Designing a minibinder against a cyanobacterial DUF6972 domain

The surface this binder covers is a largely hydrophobic patch where a helix lies beside several strands, with charged side chains around the rim. It belongs to a DUF6972 domain-containing protein from Cyanophyceae, and the binder is a helical protein of 68 residues. All the structures here, and all the effects judged from their interfaces, are computed rather than measured.

Target sequence: MQRLLQREGFVHVFNDEATMLRVAQAIIENGEFTGIIRNNERYGLYFASAIGYRIDINGSQIPLHYGEIKVTGDKYHVIPRTRPSQ

Starting binder: MSFEERVKEYKEKGDKLLEEAAKLNPEIAAKLKAVGDRIIKNAEKNEPALQKFRHFVVLMGVLVKILQ

Predicted structure:
């Protein structure tokens, strides 16, 4: 999280842990496989309500409506985004 | 590995993950079973259907890790 802010000038955070769990479950039940980038298999789903926010170094916030799970081997990440990662 | 062997392998892995999910959260496990039962019916038909089932099994593995 701190590392991403240093490189990109912003971070993406879920509203809370409960939201992250519900997003992950929704992706598993209804999500779409969107492809493989750098060995990460990607899965995602759009949500009607904001599931998190992009927060920049100035504290400005943009609502995020796309949930994504990235999987490489036994590792995973659950990430809120504006759209599927490229 | 043959198509039939891959179907068997994914089904066995999925069954084990459902057992683990049921120990951790029976309500979530029941929902996953319902989804998996619907997907598995098509998994033996062709490669795209098998890949959809594989993706579901991968995601079940992620959810089990999250619940632990």
């Amino acid at each position: 999280m701190q590392r991403l802010l240093q490189r990109e000038g912003f971070v993406h955070v879920f509203n809370d842990e409960a939201t992250m769990l519900r997003v992950a479950q929704a992706i598993i039940e209804n999500g779409e496989f969107t492809g493989i980038i750098r060995n990460n298999e990607r899965y995602g789903l759009y949500f009607a309500s904001a599931i998190g926010y992009r927060i920049d170094i100035n504290g400005s916030q943009i609502p995020l409506h796309y949930g994504e799970i990235k999987v490489t081997g036994d590792k995973y990440h659950v990430i809120p985004r504006t759209r599927p990662s490229q | 590995m043959s198509f039939e062997e891959r179907v068997k392998e994914y089904k066995e892995k999925g069954d084990k993950l459902l057992e683990e999910a049921a120990k951790l959260n029976p309500e979530i496990a029941a929902k996953l079973k319902a989804v998996g039962d619907r997907i598995i019916k098509n998994a033996e038909k062709n490669e795209p259907a098998l890949q959809k089932f594989r993706h579901f099994v991968v995601l079940m593995g992620v959810l089990v890790k999250i619940l632990q």

At the outset, the binder's third helix makes most of the contacts. Its His55, Val58, Leu59, Val62 and Ile66 cover the target's strand residues Phe33, Tyr43, Ile69, Val71 and Tyr76, while its Phe56, Leu59 and Leu63 meet Ile28 on the target helix. Each round makes substitutions in the reference, the best binder so far, and is judged against it.

We begin with Ile66Thr, which, per the model, probably impairs recognition severely. Isoleucine rests against the target's Tyr76; with threonine, the binder has no reliable placement. A smaller side chain bearing a hydroxyl presumably suits this greasy spot poorly.

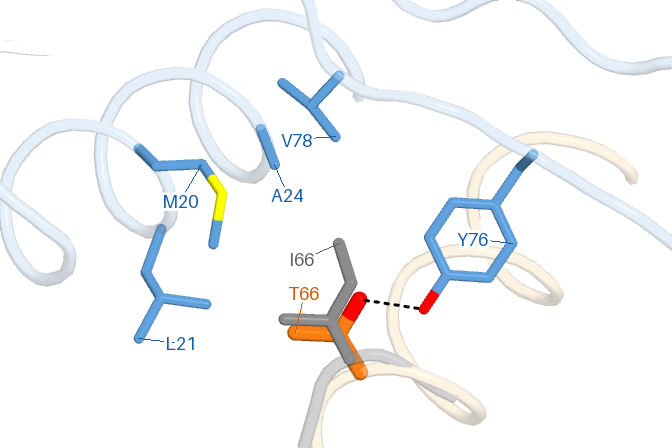
Ile66Thr near target Met20, Leu21, Ala24, Tyr76 and Val78, with the old side chain gray, the new one orange and target residues blue. Here and below, any dashes link polar atoms that lie close in one sampled model; the text follows the consensus of the predictions, so the two can differ.

Carrying Glu9Ala, the binder is predicted to bind more strongly, and this becomes the reference. Neither side chain, on the first helix, makes steady contact with the target, so the interface offers no explanation. Alanine might simply favor the helix.

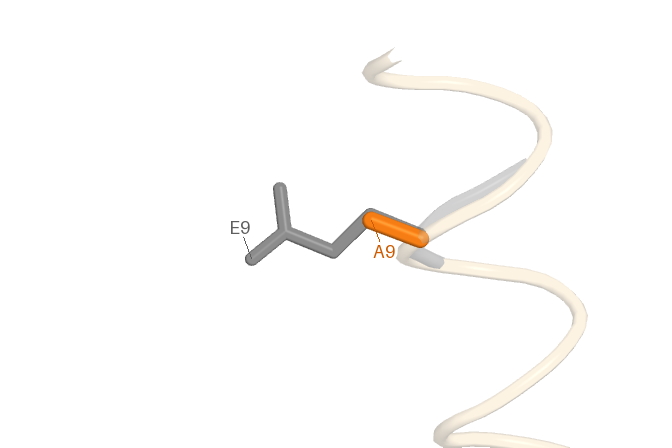
Glu9Ala, with no target residue close enough to draw.

With Ile39Lys + Ile66Met, predicted binding gets better, and both are kept. Binder position 39 has no steady contact either way. Ile66 touches the target's Met20 and Tyr76 in the reference, whereas the longer, flexible methionine also reaches Leu21, Ala24 and Val78. Filling that pocket between helix and strands is the likely benefit, though the pair is not separated. Binder His55 loses a hydrogen bond to target Tyr43.

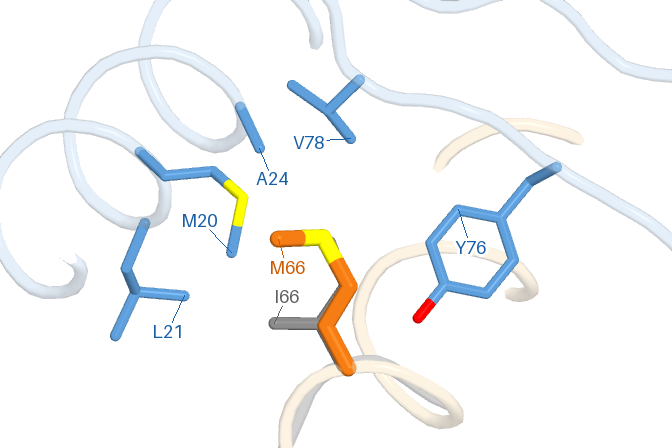
Ile66Met among target Met20, Leu21, Ala24, Tyr76 and Val78.

Arg54Gln + Leu59Val, the model suggests, badly impairs recognition. Binder Arg54 forms a salt bridge with target Glu41, and Leu59 sits against the target's Ile28, Tyr43 and Ile69. The variant cannot be placed with confidence; the lost charge, the shorter side chain or both could be responsible.

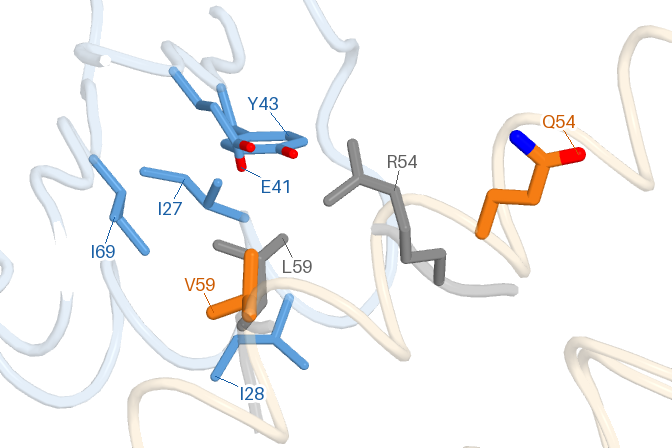
Arg54Gln + Leu59Val near target Ile28, Glu41, Tyr43 and Ile69.

A binder carrying Ala21Leu + Leu32Phe is predicted to be stronger, and takes over as the reference. Binder position 21 has no steady contact before or after. On the second helix, Leu32 only grazes target Ile28, but phenylalanine lies across Gln25, Ile28 and Glu29, and the neighboring binder Lys31 gains a salt bridge to that glutamate. The broad ring probably seats one helix against the other, although Ala21Leu may contribute.

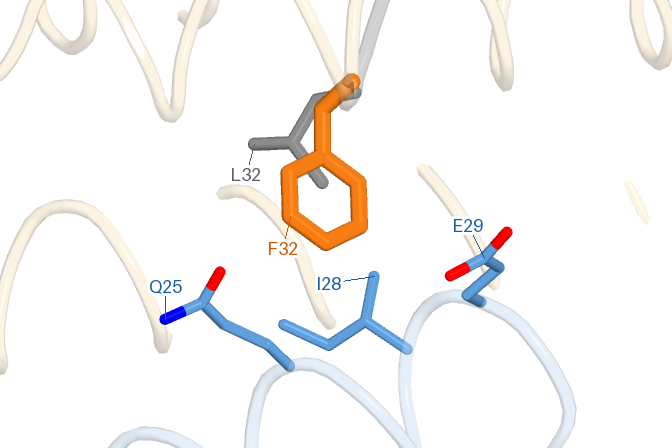
Leu32Phe beside target Gln25, Ile28 and Glu29.

When it comes to His55Tyr + Met66Val, computed binding gets much worse. Tyrosine keeps histidine's contacts with the target's Phe33 and Tyr43. Valine, however, retains only target Leu21 from the methionine pocket, which makes the emptied space the likelier cause.

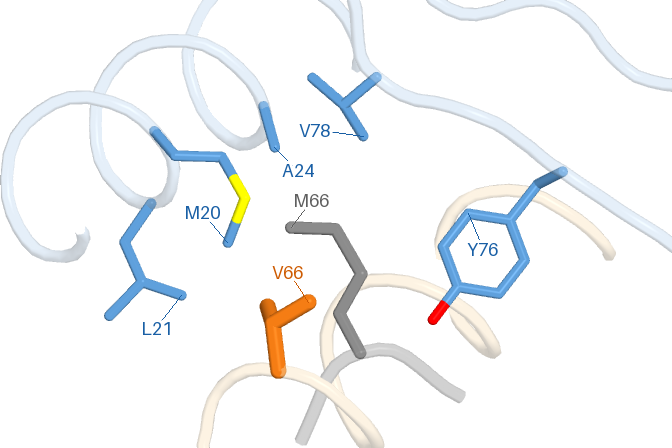
Met66Val near target Met20, Leu21, Ala24, Tyr76 and Val78.

For Phe32His + Lys65Phe, the model indicates a severe loss of recognition and settles on no reliable complex. Histidine puts a smaller, polar ring against the target helix. Binder Lys65 normally lies along target Tyr76 and hydrogen bonds to the backbone of Asp74, a bond that a phenylalanine side chain cannot make.

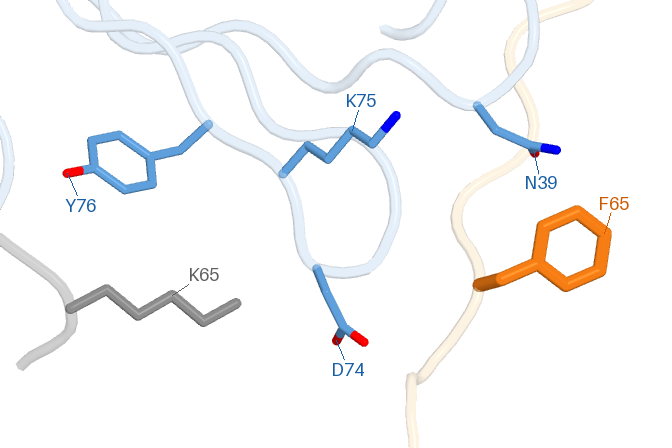
Lys65Phe, overlaid on the earlier design's pose, near target Asp74, Lys75 and Tyr76.

With Phe56Leu + Leu59Phe, the binder is probably far weaker than the reference, by prediction. Both original residues touch target Ile28, and exchanging them leaves the binding mode uncertain. The composition is unchanged, so shape seems to matter: a ring may crowd the space leucine occupies beside the target's Tyr43 and Ile69.

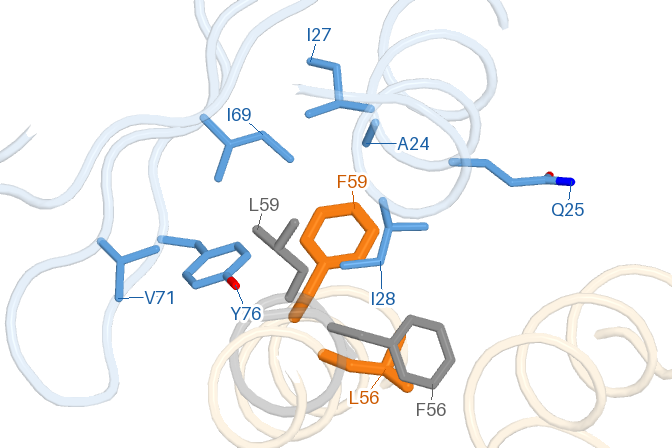
Phe56Leu + Leu59Phe near target Gln25, Ile28, Ile69 and Tyr76.

Turning to Ile28Leu + Val58Gly, modelled binding falls sharply. Binder residue 28 still meets target Gln25, but glycine gives up valine's contact with target Val71. Further along, the binder's Val62, Lys65 and Leu67 lose their packing against the target's Ile69, Tyr76 and Leu21, respectively. Glycine may loosen the third helix as well as leave a gap.

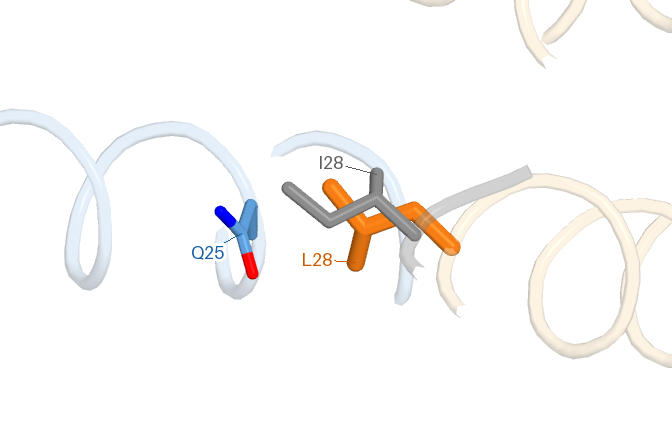
Ile28Leu beside target Gln25.

Phe32Asn + Met66Trp, according to the model, greatly impairs recognition, and no dependable arrangement emerges. Asparagine offers little nonpolar surface to the target helix, and rigid tryptophan may be too bulky for the pocket methionine fills. Either could account for the result.

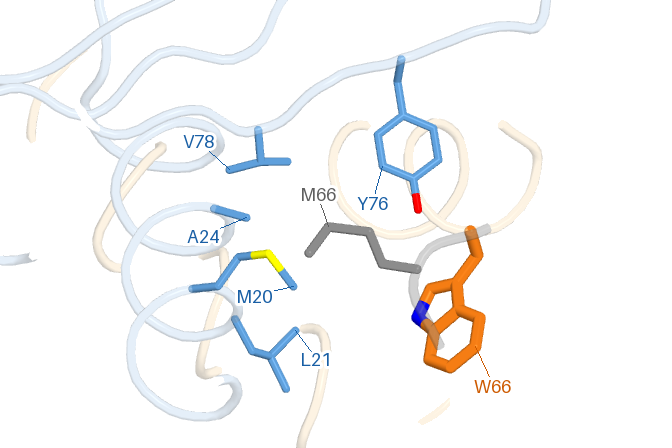
Met66Trp, overlaid on the earlier design's pose, among target Met20, Leu21, Ala24, Tyr76 and Val78.

Carrying Arg38Lys + Leu59Ile, the binder is expected to be much weaker. Lysine loses arginine's marginal contact with target Glu29. Isoleucine keeps target Ile28 and Tyr43 but misses Ile69. Binder Val58 picks up Tyr43, while the second helix loses packing against the target's Gln25 and Glu29. Branching nearer the backbone at position 59 may shift how the binder sits.

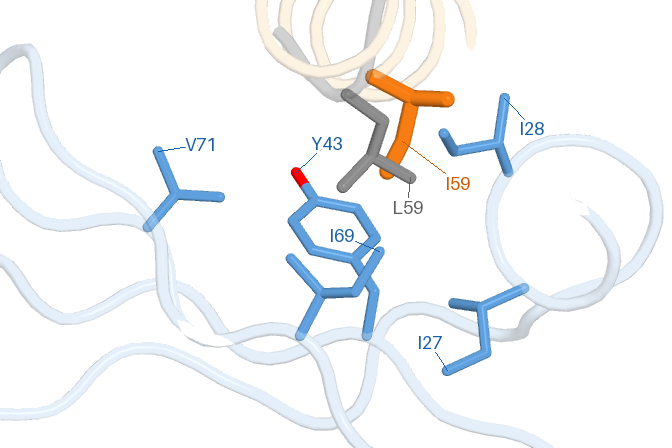
Leu59Ile near target Ile28, Tyr43 and Ile69.

As for Phe32Tyr + Phe56Tyr, predicted binding gets worse. Both rings keep their contacts, and binder Tyr32 adds hydrogen bonds to target Glu29 and the Gln25 backbone; binder Lys31 also bonds to Gln25. Yet the binder's Ile28 and Val35 come away from the target's Gln25 and Glu29. The new bonds apparently do not repay the lost packing.

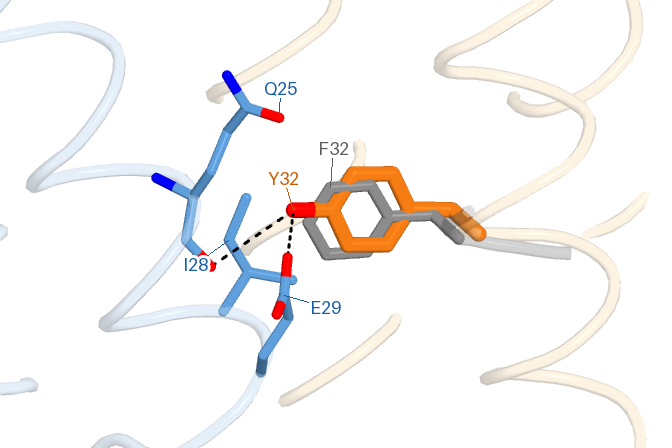
Phe32Tyr beside target Gln25, Ile28 and Glu29.

Phe32Trp alone probably impairs recognition in the model. Tryptophan covers the same target residues and hydrogen bonds to Gln25, but binder Val35 loses target Glu29, and binder Lys65 its bond to the Asp74 backbone. The larger ring seems to nudge the binder out of its fit.

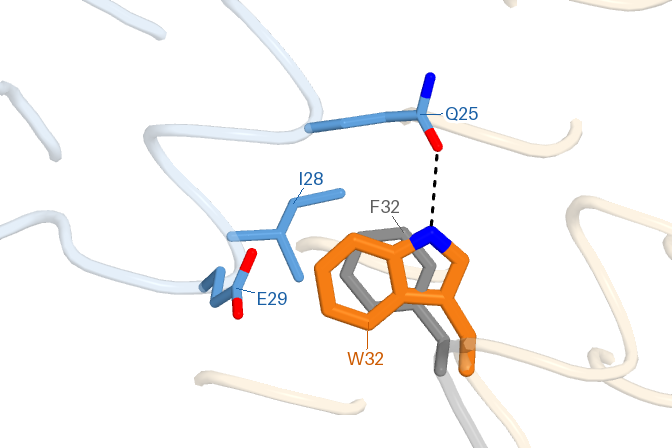
Phe32Trp beside target Gln25, Ile28 and Glu29.

Given Lys31Leu + Leu59Thr, the binder is predicted to be far weaker, with no trustworthy placement. Leucine cannot form lysine's salt bridge to target Glu29, and threonine brings a short, polar side chain to the target's Ile28, Tyr43 and Ile69. Their shares of the loss cannot be told apart.

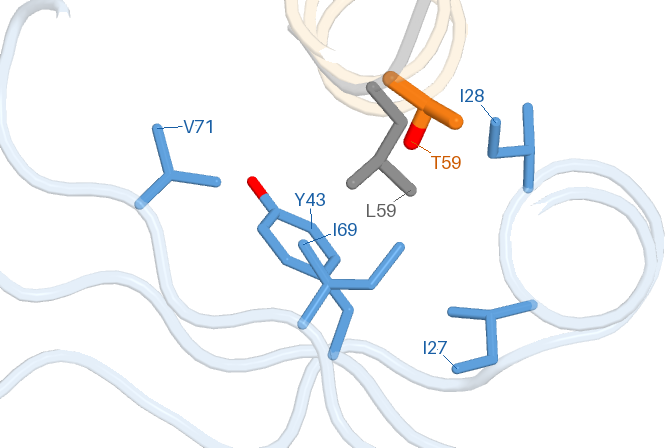
Leu59Thr, overlaid on the earlier design's pose, near target Ile28, Tyr43 and Ile69.

With Ile28Gln + Met66Gln, computed binding drops steeply. Binder Gln28 trades packing for a hydrogen bond to target Gln25, while Gln66 only brushes the target's Leu21 and Tyr76. The Lys31 salt bridge goes, as does some packing by binder Val62 and Leu67. Glutamine is about as long as methionine, so the pocket appears to need nonpolar character as well as reach.

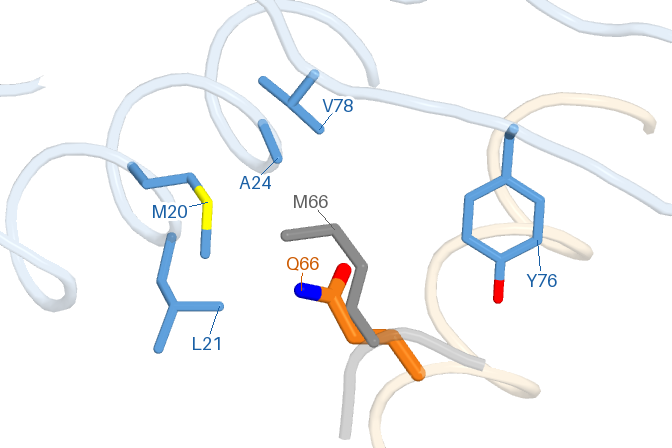
Met66Gln near target Met20, Leu21, Ala24, Tyr76 and Val78.

Per the model, Phe32Pro severely impairs recognition. Proline holds none of the ring's contacts, and the binder's Ile28, Lys31 and Val35 also let go of the target's Gln25 and Glu29, although binder Val58 gains target Tyr43. Besides removing the ring, proline probably distorts the second helix.

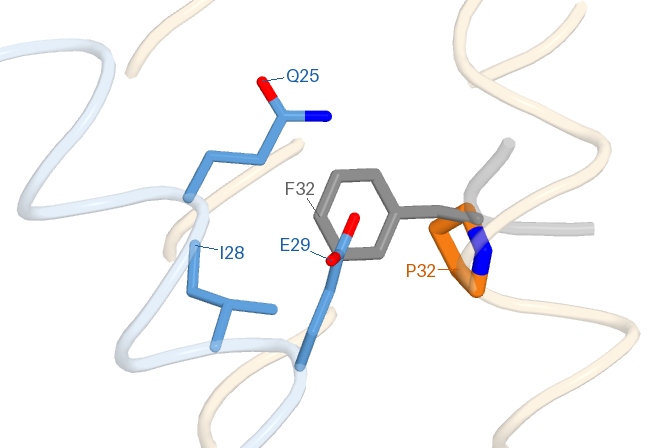
Phe32Pro near target Gln25, Ile28 and Glu29.

Carrying Lys39Glu + Leu63Ile, the binder is predicted to be much weaker. Binder Lys39 just reaches target Glu29; glutamate does not, and may be repelled by it. At binder position 63, isoleucine keeps target Ile28 but exchanges Gln25 for Leu21. Binder His55 regains its hydrogen bond to target Tyr43, while Val35 loses Glu29. Charge, shape or both may be at fault.

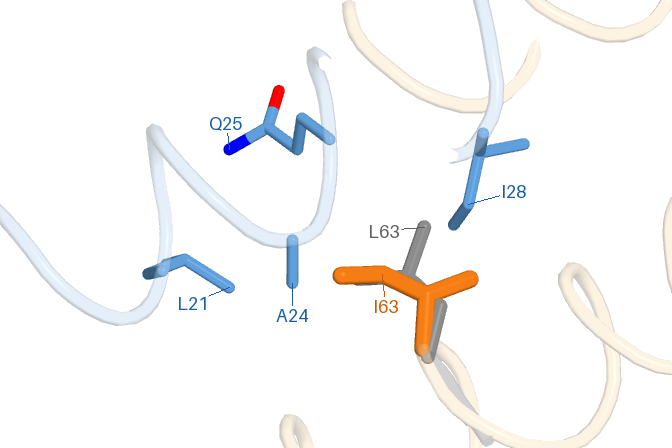
Leu63Ile near target Leu21, Ala24, Gln25 and Ile28.

The best design overall is the one from the fifth round, with Glu9Ala + Ala21Leu + Leu32Phe + Ile39Lys + Ile66Met. Its modelled interface is confident, and it is predicted to bind far better than the start.

Final binder: MSFEERVKAYKEKGDKLLEELAKLNPEIAAKFKAVGDRKIKNAEKNEPALQKFRHFVVLMGVLVKMLQ

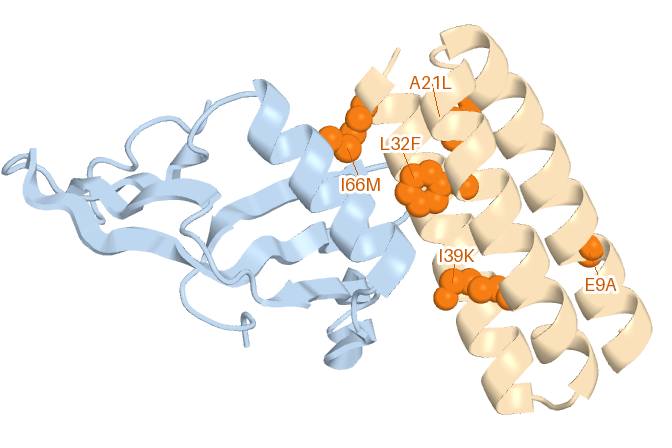
The final complex, with the target pale blue, the binder pale orange and side chains that differ from the start as orange spheres.

For this target, the predictions favor closely fitted nonpolar side chains on the binder's second and third helices. Position 66 does best with long, flexible methionine in the pocket of target Met20, Leu21, Ala24, Tyr76 and Val78. Position 32 prefers a plain phenylalanine ring across target Gln25, Ile28 and Glu29. Position 59 appears to need leucine against target Ile28, Tyr43 and Ile69, though its replacements all come paired with other changes. The binder's Ile28, Val35, His55, Phe56, Val58, Val62, Leu63 and Leu67 complete the packing. At the rim, the favored design sets Lys31 and Arg54 against the target's Glu29 and Glu41, and Lys65 against its Asp74 backbone.

The predictions argue against short, polar or oversized residues at positions 32 and 66, against glycine or proline in the contacting helices, and against trading snug packing for extra hydrogen bonds.